The starting design is a largely helical, 92-residue minibinder, and the prediction finds no reliable way to seat it on its target, the cell fate regulator YmcA from Vagococcus. All structures and binding effects described here are computed, not measured in a laboratory.

Target: MEQTVEAALQDLLAELAENPIIIAYKAIEDQAKNHPKLLEIAEAIKHEQKQAVKFAHYGKPIAEREAIKKADVLMKEFEEHPLVVTYRQRLIEANDLLQYVTNLVEKEVNIQLALKFENALNLQDKEN

Starting binder: DLLEAIERLFIRIIEKFPGDDPEALQKARRALFKVFRALLEFIASGDENKSPAELFEDLAGKVLREGGDDDEELEEAFESALKNFEKKPPII

Each variant is compared with the template, the best design so far. Mutated residues always belong to the binder, and the partners they touch belong to the target.

The first variant combines Ala5→Pro and Arg12→Tyr in helix 1 with Asp20→Gly in a loop, all without known partners. It comes out behind in the prediction and is still not reliably placed. Proline tends to disrupt helices, which may contribute.

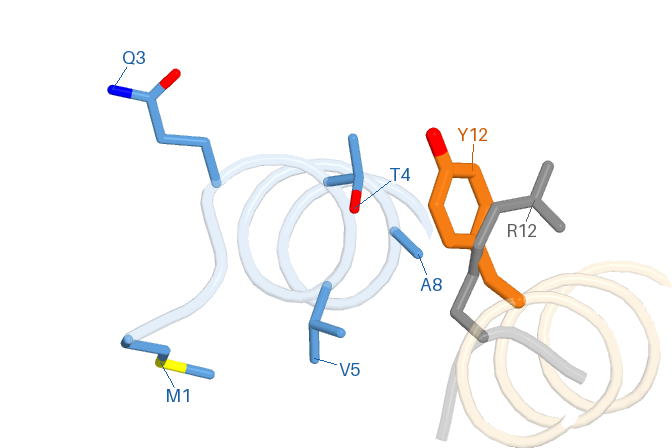
Arg12→Tyr near target Thr4, Val5 and Ala8, with the old side chain gray, the new one orange and target residues blue. Throughout, dashed lines are the polar contacts of just the one model drawn; the description keeps to bonds found in a majority of the models.

Glu72→Lys reverses a charge in helix 4, again with no established contacts. Predicted binding is essentially unchanged, and the placement remains uncertain.

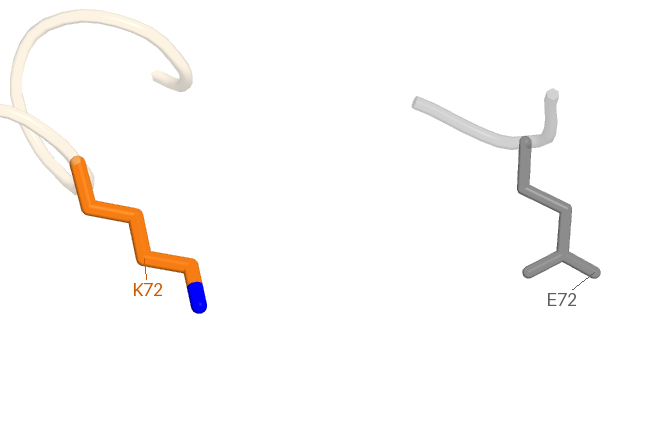
Glu72→Lys, with the old binder overlaid on the new pose and no target residue near enough to draw.

Ala28→Glu and Ile43→Met in helix 2 come with Pro90→Glu in the tail, all at positions with undefined contacts. The predicted effect is negative. Without a trustworthy pose, the cause cannot be traced.

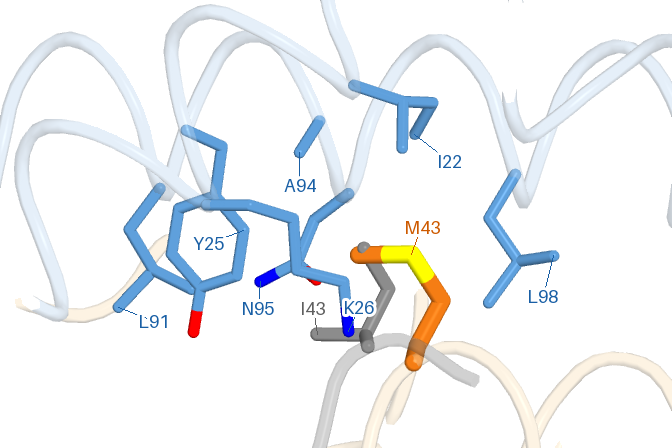
Ile43→Met near target Ile22, Tyr25, Lys26 and Leu98.

Gly19→Asn alters a loop residue with no assigned partner. The modelled interaction stays about the same, and the binder remains unsettled.

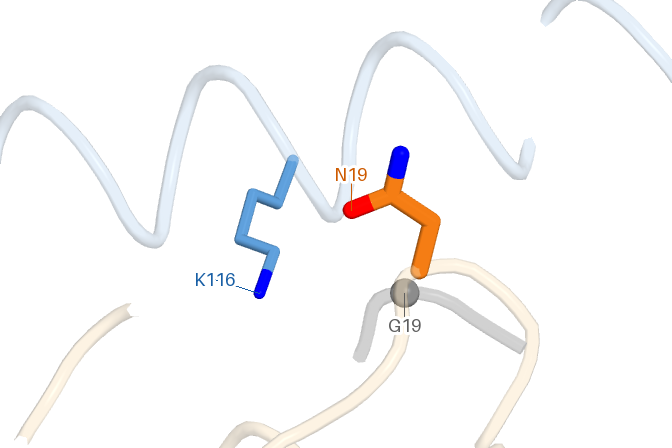
Gly19→Asn near target Lys116, with the old binder overlaid on the new pose.

Next come Arg8→Asn in helix 1 and Phe42→Trp and Ile43→Gln in helix 2, whose partners are likewise unknown. Predicted binding is reduced, with no dependable structure to explain why. The starting design remains the template.

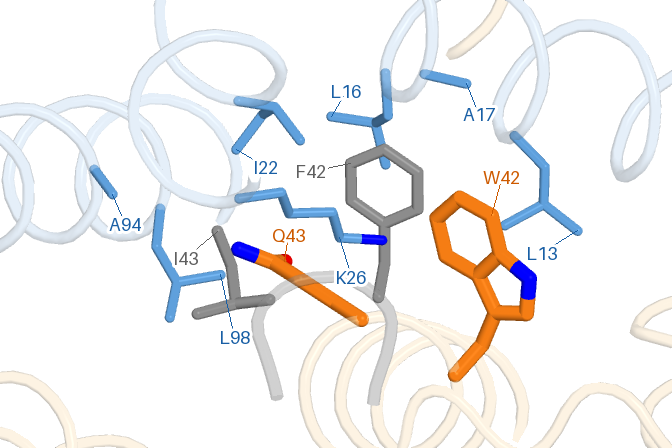
Phe42→Trp and Ile43→Gln near target Leu13, Leu16, Ile22 and Leu98.

Pro18→Glu changes another unplaced residue, in the loop after helix 1. This variant comes out ahead in the prediction and becomes the template. The binder now has a defined pose, with Glu18 just grazing target Lys116. Charge attraction or a freer backbone may help, though so faint a contact explains little.

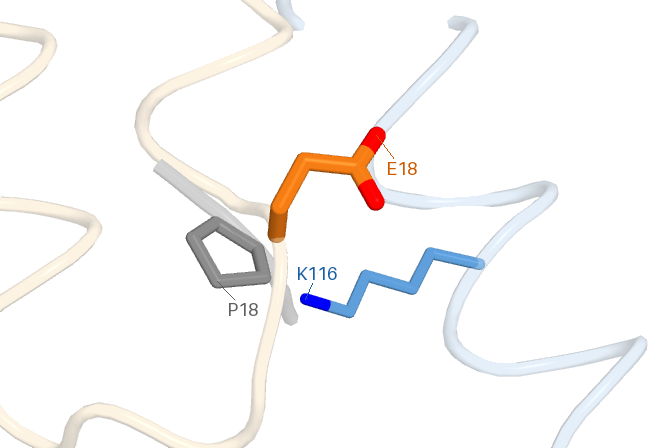
Pro18→Glu beside target Lys116.

The next variant carries Asp1→Leu, Ile13→Thr, Asp71→Met and Leu74→Met. Asp1 brushes target Glu15, Ile13 rests against target Val5 and Val109, and the two helix 4 residues have no lasting partners. The modelled interaction gets much stronger, and all four mutations are kept. Leu1 still brushes Glu15, Thr13 retains Val109, Met74 stays uninvolved, and Met71 now lies against Glu106. Binder Leu82 also gains target Leu98 and Gln99. Removing two acids near acidic target residues plausibly helps, but no single mutation can be credited.

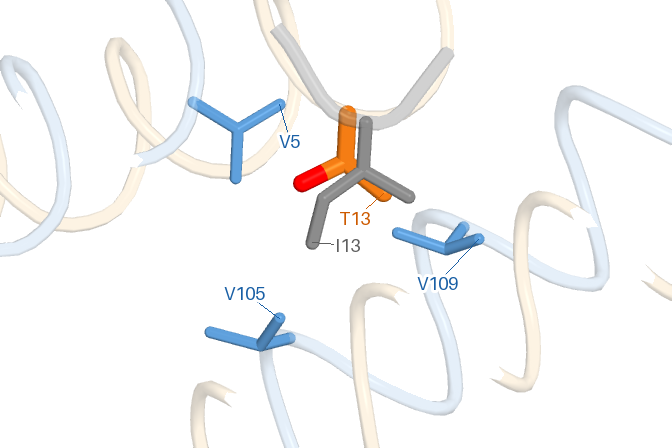
Ile13→Thr near target Val5, Val105 and Val109.

Phe10→His, Ile14→Tyr, Glu15→Asp and Ser45→His follow. Phe10 and Ile14 both touch target Val109 and Gln112, with Phe10 also reaching Glu108. Binder Glu15 has no steady partner, and Ser45 hydrogen-bonds to target Glu29. The predicted effect is negative. Both His10 and Tyr14 lose Val109, although Tyr14 reaches Lys116, and His45 gives up the hydrogen bond. Less cover over the hydrophobic valine and the lost bond are possible causes.

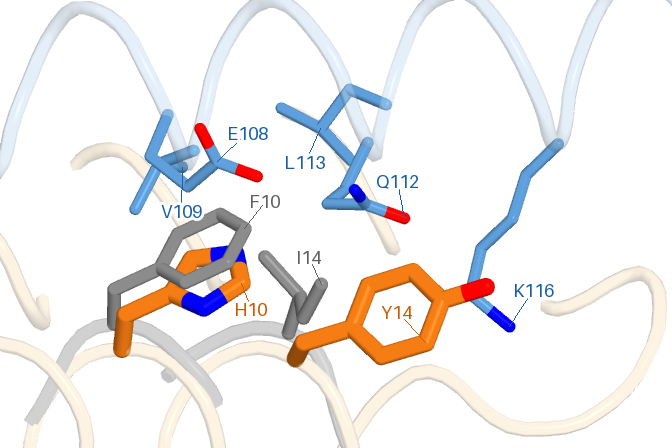
Phe10→His and Ile14→Tyr near target Glu108, Val109, Gln112 and Lys116.

Leu9→Val and Arg12→Ala shorten two helix 1 side chains, while Glu75→Ser removes an acid from helix 4. Binder Leu9 touches target Ala8 and Leu9, Arg12 lies along Thr4, Val5 and Ala8, and Glu75 sits close to the similarly charged Glu106. Predicted binding is improved, giving a new template. Val9 meets Ala8 and Leu12, Ala12 keeps Thr4 and Val5, and Ser75 hydrogen-bonds to Glu106. Trading repulsion for a hydrogen bond is a likely benefit, and the smaller side chains may also fit better.

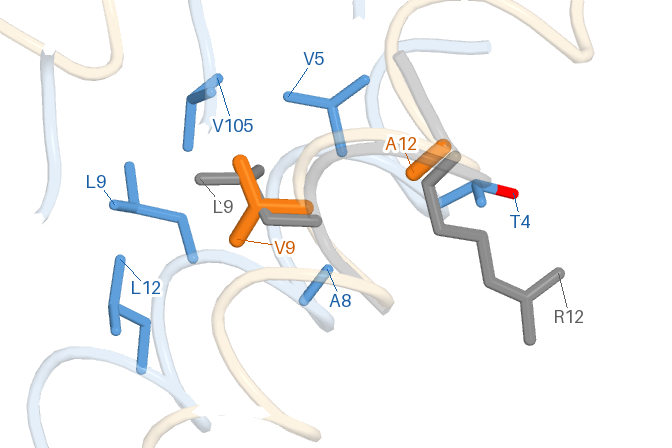
Leu9→Val and Arg12→Ala near target Thr4, Val5, Ala8, Leu9 and Leu12.

Three charged residues change in Arg8→Ile, Asp47→Leu and Glu86→Tyr. Arg8 forms a salt bridge with target Asp11, and Asp47 has no regular contact. Glu86 hydrogen-bonds to Asn95, makes a backbone hydrogen bond with Arg88, and leans on Leu91 and Ile92. The variant falls far behind in the prediction and loses its defined pose. Removing polar anchors at two separate sites may be responsible.

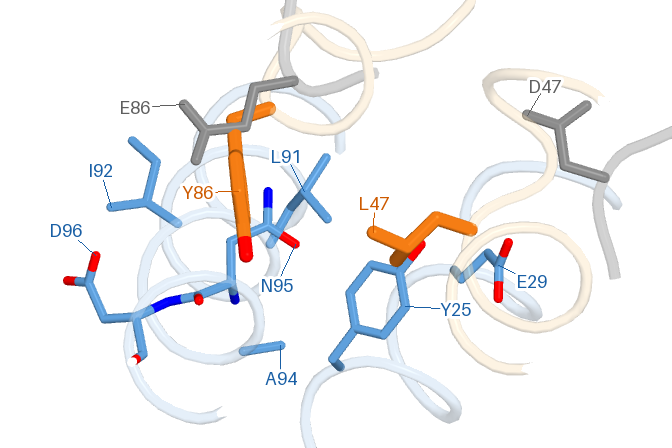
Glu86→Tyr and Asp47→Leu, overlaid on the earlier pose, with target Tyr25, Glu29, Leu91, Ile92 and Asn95.

Phe42→Trp returns, now with Ile43→Lys and Pro89→Asp. In the template, Phe42 nestles among target Leu13, Leu16, Ala17 and Ile22, and Ile43 contacts Tyr25 and Leu98. Both make backbone hydrogen bonds with Lys26, while Pro89 only skims target Phe78, Glu79 and Arg88. Predicted binding is sharply reduced, and the placement becomes unreliable. Tryptophan may crowd the pocket, and lysine brings charge to a hydrophobic surface.

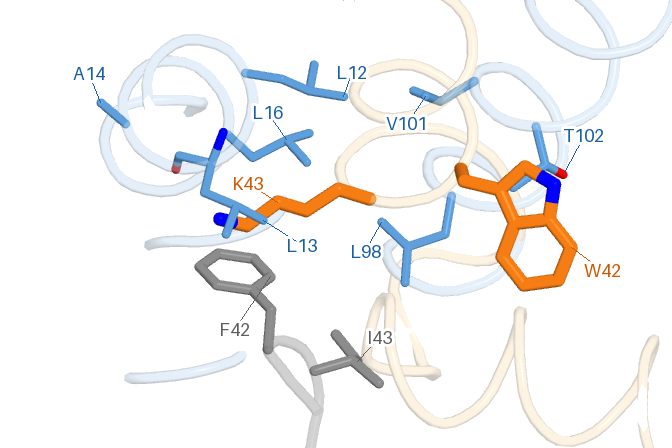
Phe42→Trp and Ile43→Lys, overlaid on the earlier pose, with target Leu12, Leu13, Leu16 and Leu98.

Another variant joins Phe42→Trp, in that same pocket, to Ile6→Leu and Ala24→Thr. Ile6 touches target Val101 and Leu104, whereas Ala24 has no consistent partner. The modelled interaction gets much weaker, again without a reliable pose. Every variant containing Trp42 has fared poorly, suggesting it is too bulky, though it never appears alone.

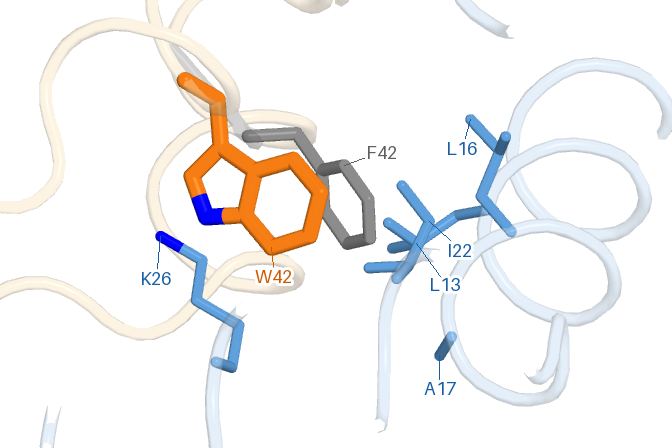
Phe42→Trp near target Leu13, Leu16, Ala17, Ile22 and Lys26.

Ala12→Trp, Met71→His and Ile91→Met span the binder. Ala12 touches target Thr4 and Val5, Met71 touches Glu106 and Asn110, and Ile91 sits among Lys33, Leu38, Leu39, Ala42 and Phe78. The predicted effect is strongly negative. Trp12 adds Glu2 and a hydrogen bond to Thr4, but His71 disengages and Met91 contacts only Ala32, Lys33 and Phe78. The gains apparently fail to offset the losses, and the large tryptophan may itself disturb the fit.

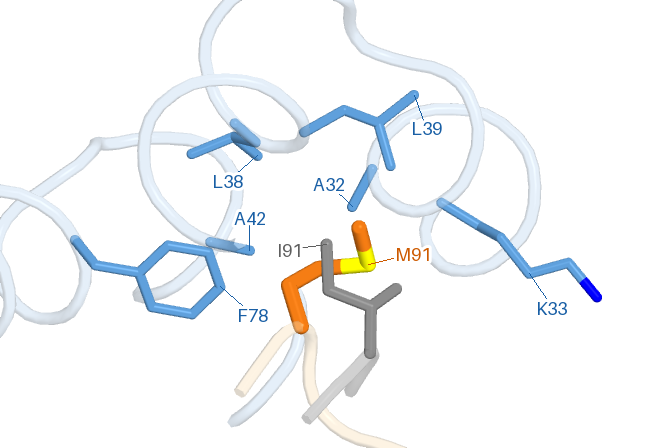
Ile91→Met near target Lys33, Leu38, Leu39 and Phe78.

Phe42→Leu puts a smaller residue in the hydrophobic pocket, alongside Phe78→Val and Glu79→Lys. Binder Phe78 covers target Leu98, Gln99 and Thr102, and binder Glu79 lightly touches Gln99. This one comes out far behind in the prediction. Of the pocket's hydrophobic residues Leu42 keeps only Leu16, and Val78 keeps only Thr102. Lys79 hydrogen-bonds to Asn103, which probably cannot compensate for the packing lost with two aromatic rings.

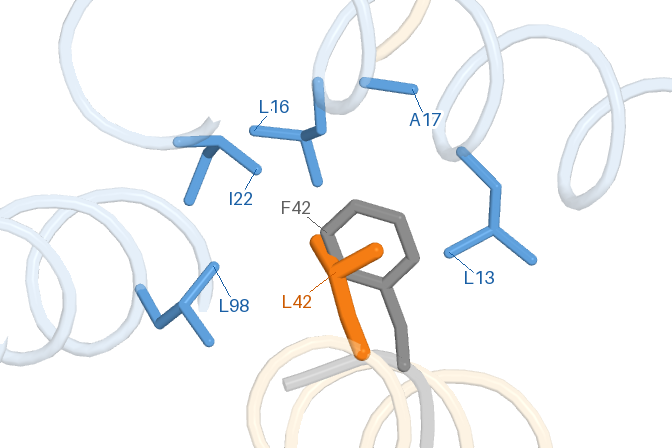
Phe42→Leu near target Leu13, Leu16, Ala17 and Ile22.

Then come Phe10→Ala, Lys16→Leu and Ile92→Asp. Phe10 contacts target Glu108, Val109 and Gln112, Lys16 has no stable partner, and the terminal Ile92 touches target Ala42 and Phe78. Predicted binding is greatly reduced. The binder shifts, with Ala10 keeping Glu108 and Val109, Leu16 reaching Met1, Glu2 and Val5, and Asp92 coming away. Ser75 also loses its hydrogen bond. Charging a hydrophobic tail anchor may be costly, as may the repositioning.

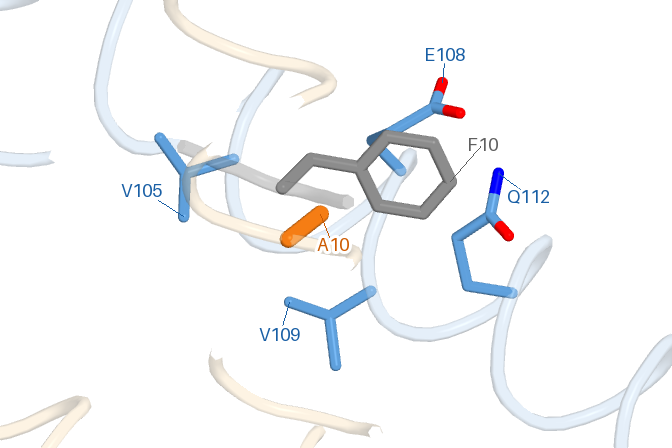
Phe10→Ala near target Val105, Glu108, Val109 and Gln112.

Ala24→Val enlarges a helix 2 residue that makes no sustained contact. The predicted effect is about neutral, so the template stays. Val24 only brushes target Leu113, suggesting a peripheral position.

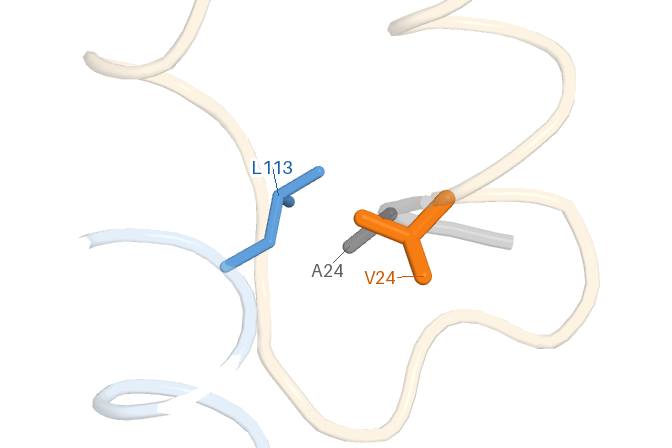
Ala24→Val beside target Leu113.

Ser75→Lys, Phe78→His and Leu82→His all lie along helix 4. Ser75 hydrogen-bonds to target Glu106, binder Phe78 covers Leu98, Gln99 and Thr102, and Leu82 touches Asn95 and Leu98. The modelled interaction becomes far weaker. The pose moves, Lys75 forms no salt bridge with Glu106, and both histidines lose Leu98 while retaining polar neighbours. That leucine appears to favor hydrophobic cover.

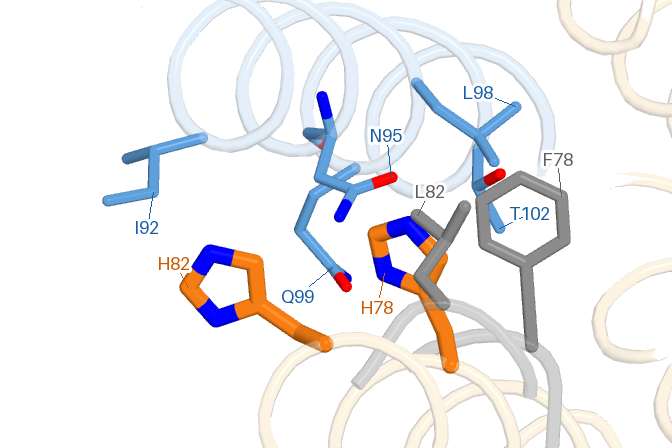
Phe78→His and Leu82→His near target Asn95, Leu98, Gln99 and Thr102.

Phe10→Ala reappears with Pro90→Leu and Ile91→Lys. Phe10 still touches target Glu108, Val109 and Gln112, Pro90 touches Phe78 and Tyr87, and Ile91 occupies the patch around Leu38 and Leu39. Predicted binding is improved, and all three mutations are kept. Ala10 holds Glu108 and Val109, while binder Ile6 gains target Val105. Leu90 adds Lys33 to the proline's partners, and Lys91 withdraws to a faint touch on Lys33. Ile92 now covers Leu38 and Leu39, so the tail seems to rearrange while preserving hydrophobic contact. Ala10 is evidently tolerated here, which points toward its companions in the earlier loss.

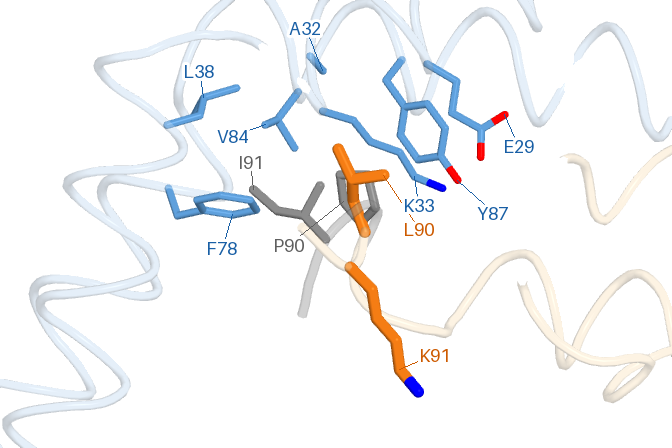
Pro90→Leu and Ile91→Lys near target Lys33, Leu38, Phe78 and Tyr87.

This variant is the best overall, far ahead of the start in the prediction and with a confidently modelled interface.

Final binder: LLLEAIERVAIATIEKFEGDDPEALQKARRALFKVFRALLEFIASGDENKSPAELFEDLAGKVLREGGDDMEEMSEAFESALKNFEKKPLKI

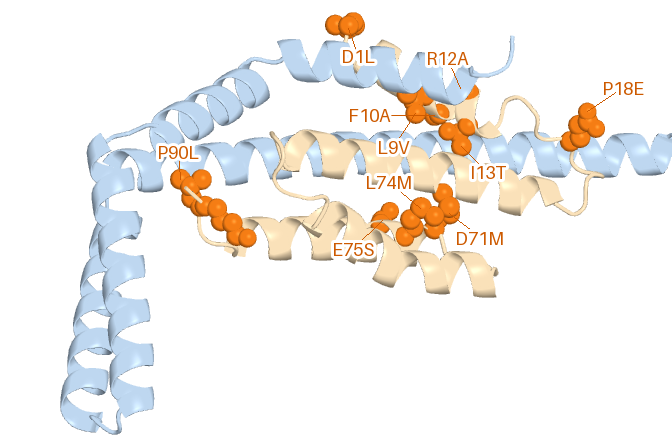
The final complex, with the target pale blue, the binder pale orange and side chains that differ from the start as orange spheres.

The predictions favor hydrophobic cover at several sites on this target, although most evidence comes from combined mutations. Binder position 42 suits phenylalanine, which fills the pocket of target Leu13, Leu16, Ala17 and Ile22. Binder Ile43, Phe78 and Leu82 surround target Leu98, and Leu90 and Ile92 hold the tail against the patch around target Phe78. Along helix 1, compact residues at 9, 10, 12 and 13 fit well, with Ile6 against target Val101, Leu104 and Val105.

Target Glu106 appears to prefer uncharged partners such as Met71 and Ser75 to acids. The modelled polar links are also worth preserving, notably binder Glu86 to target Asn95, Lys34 to Glu6, and Arg8 to Asp11 where it forms. The predictions disfavor variants with larger or smaller residues at 42, bulky aromatics at 12, polar replacements around target Leu98, or an acid at 92.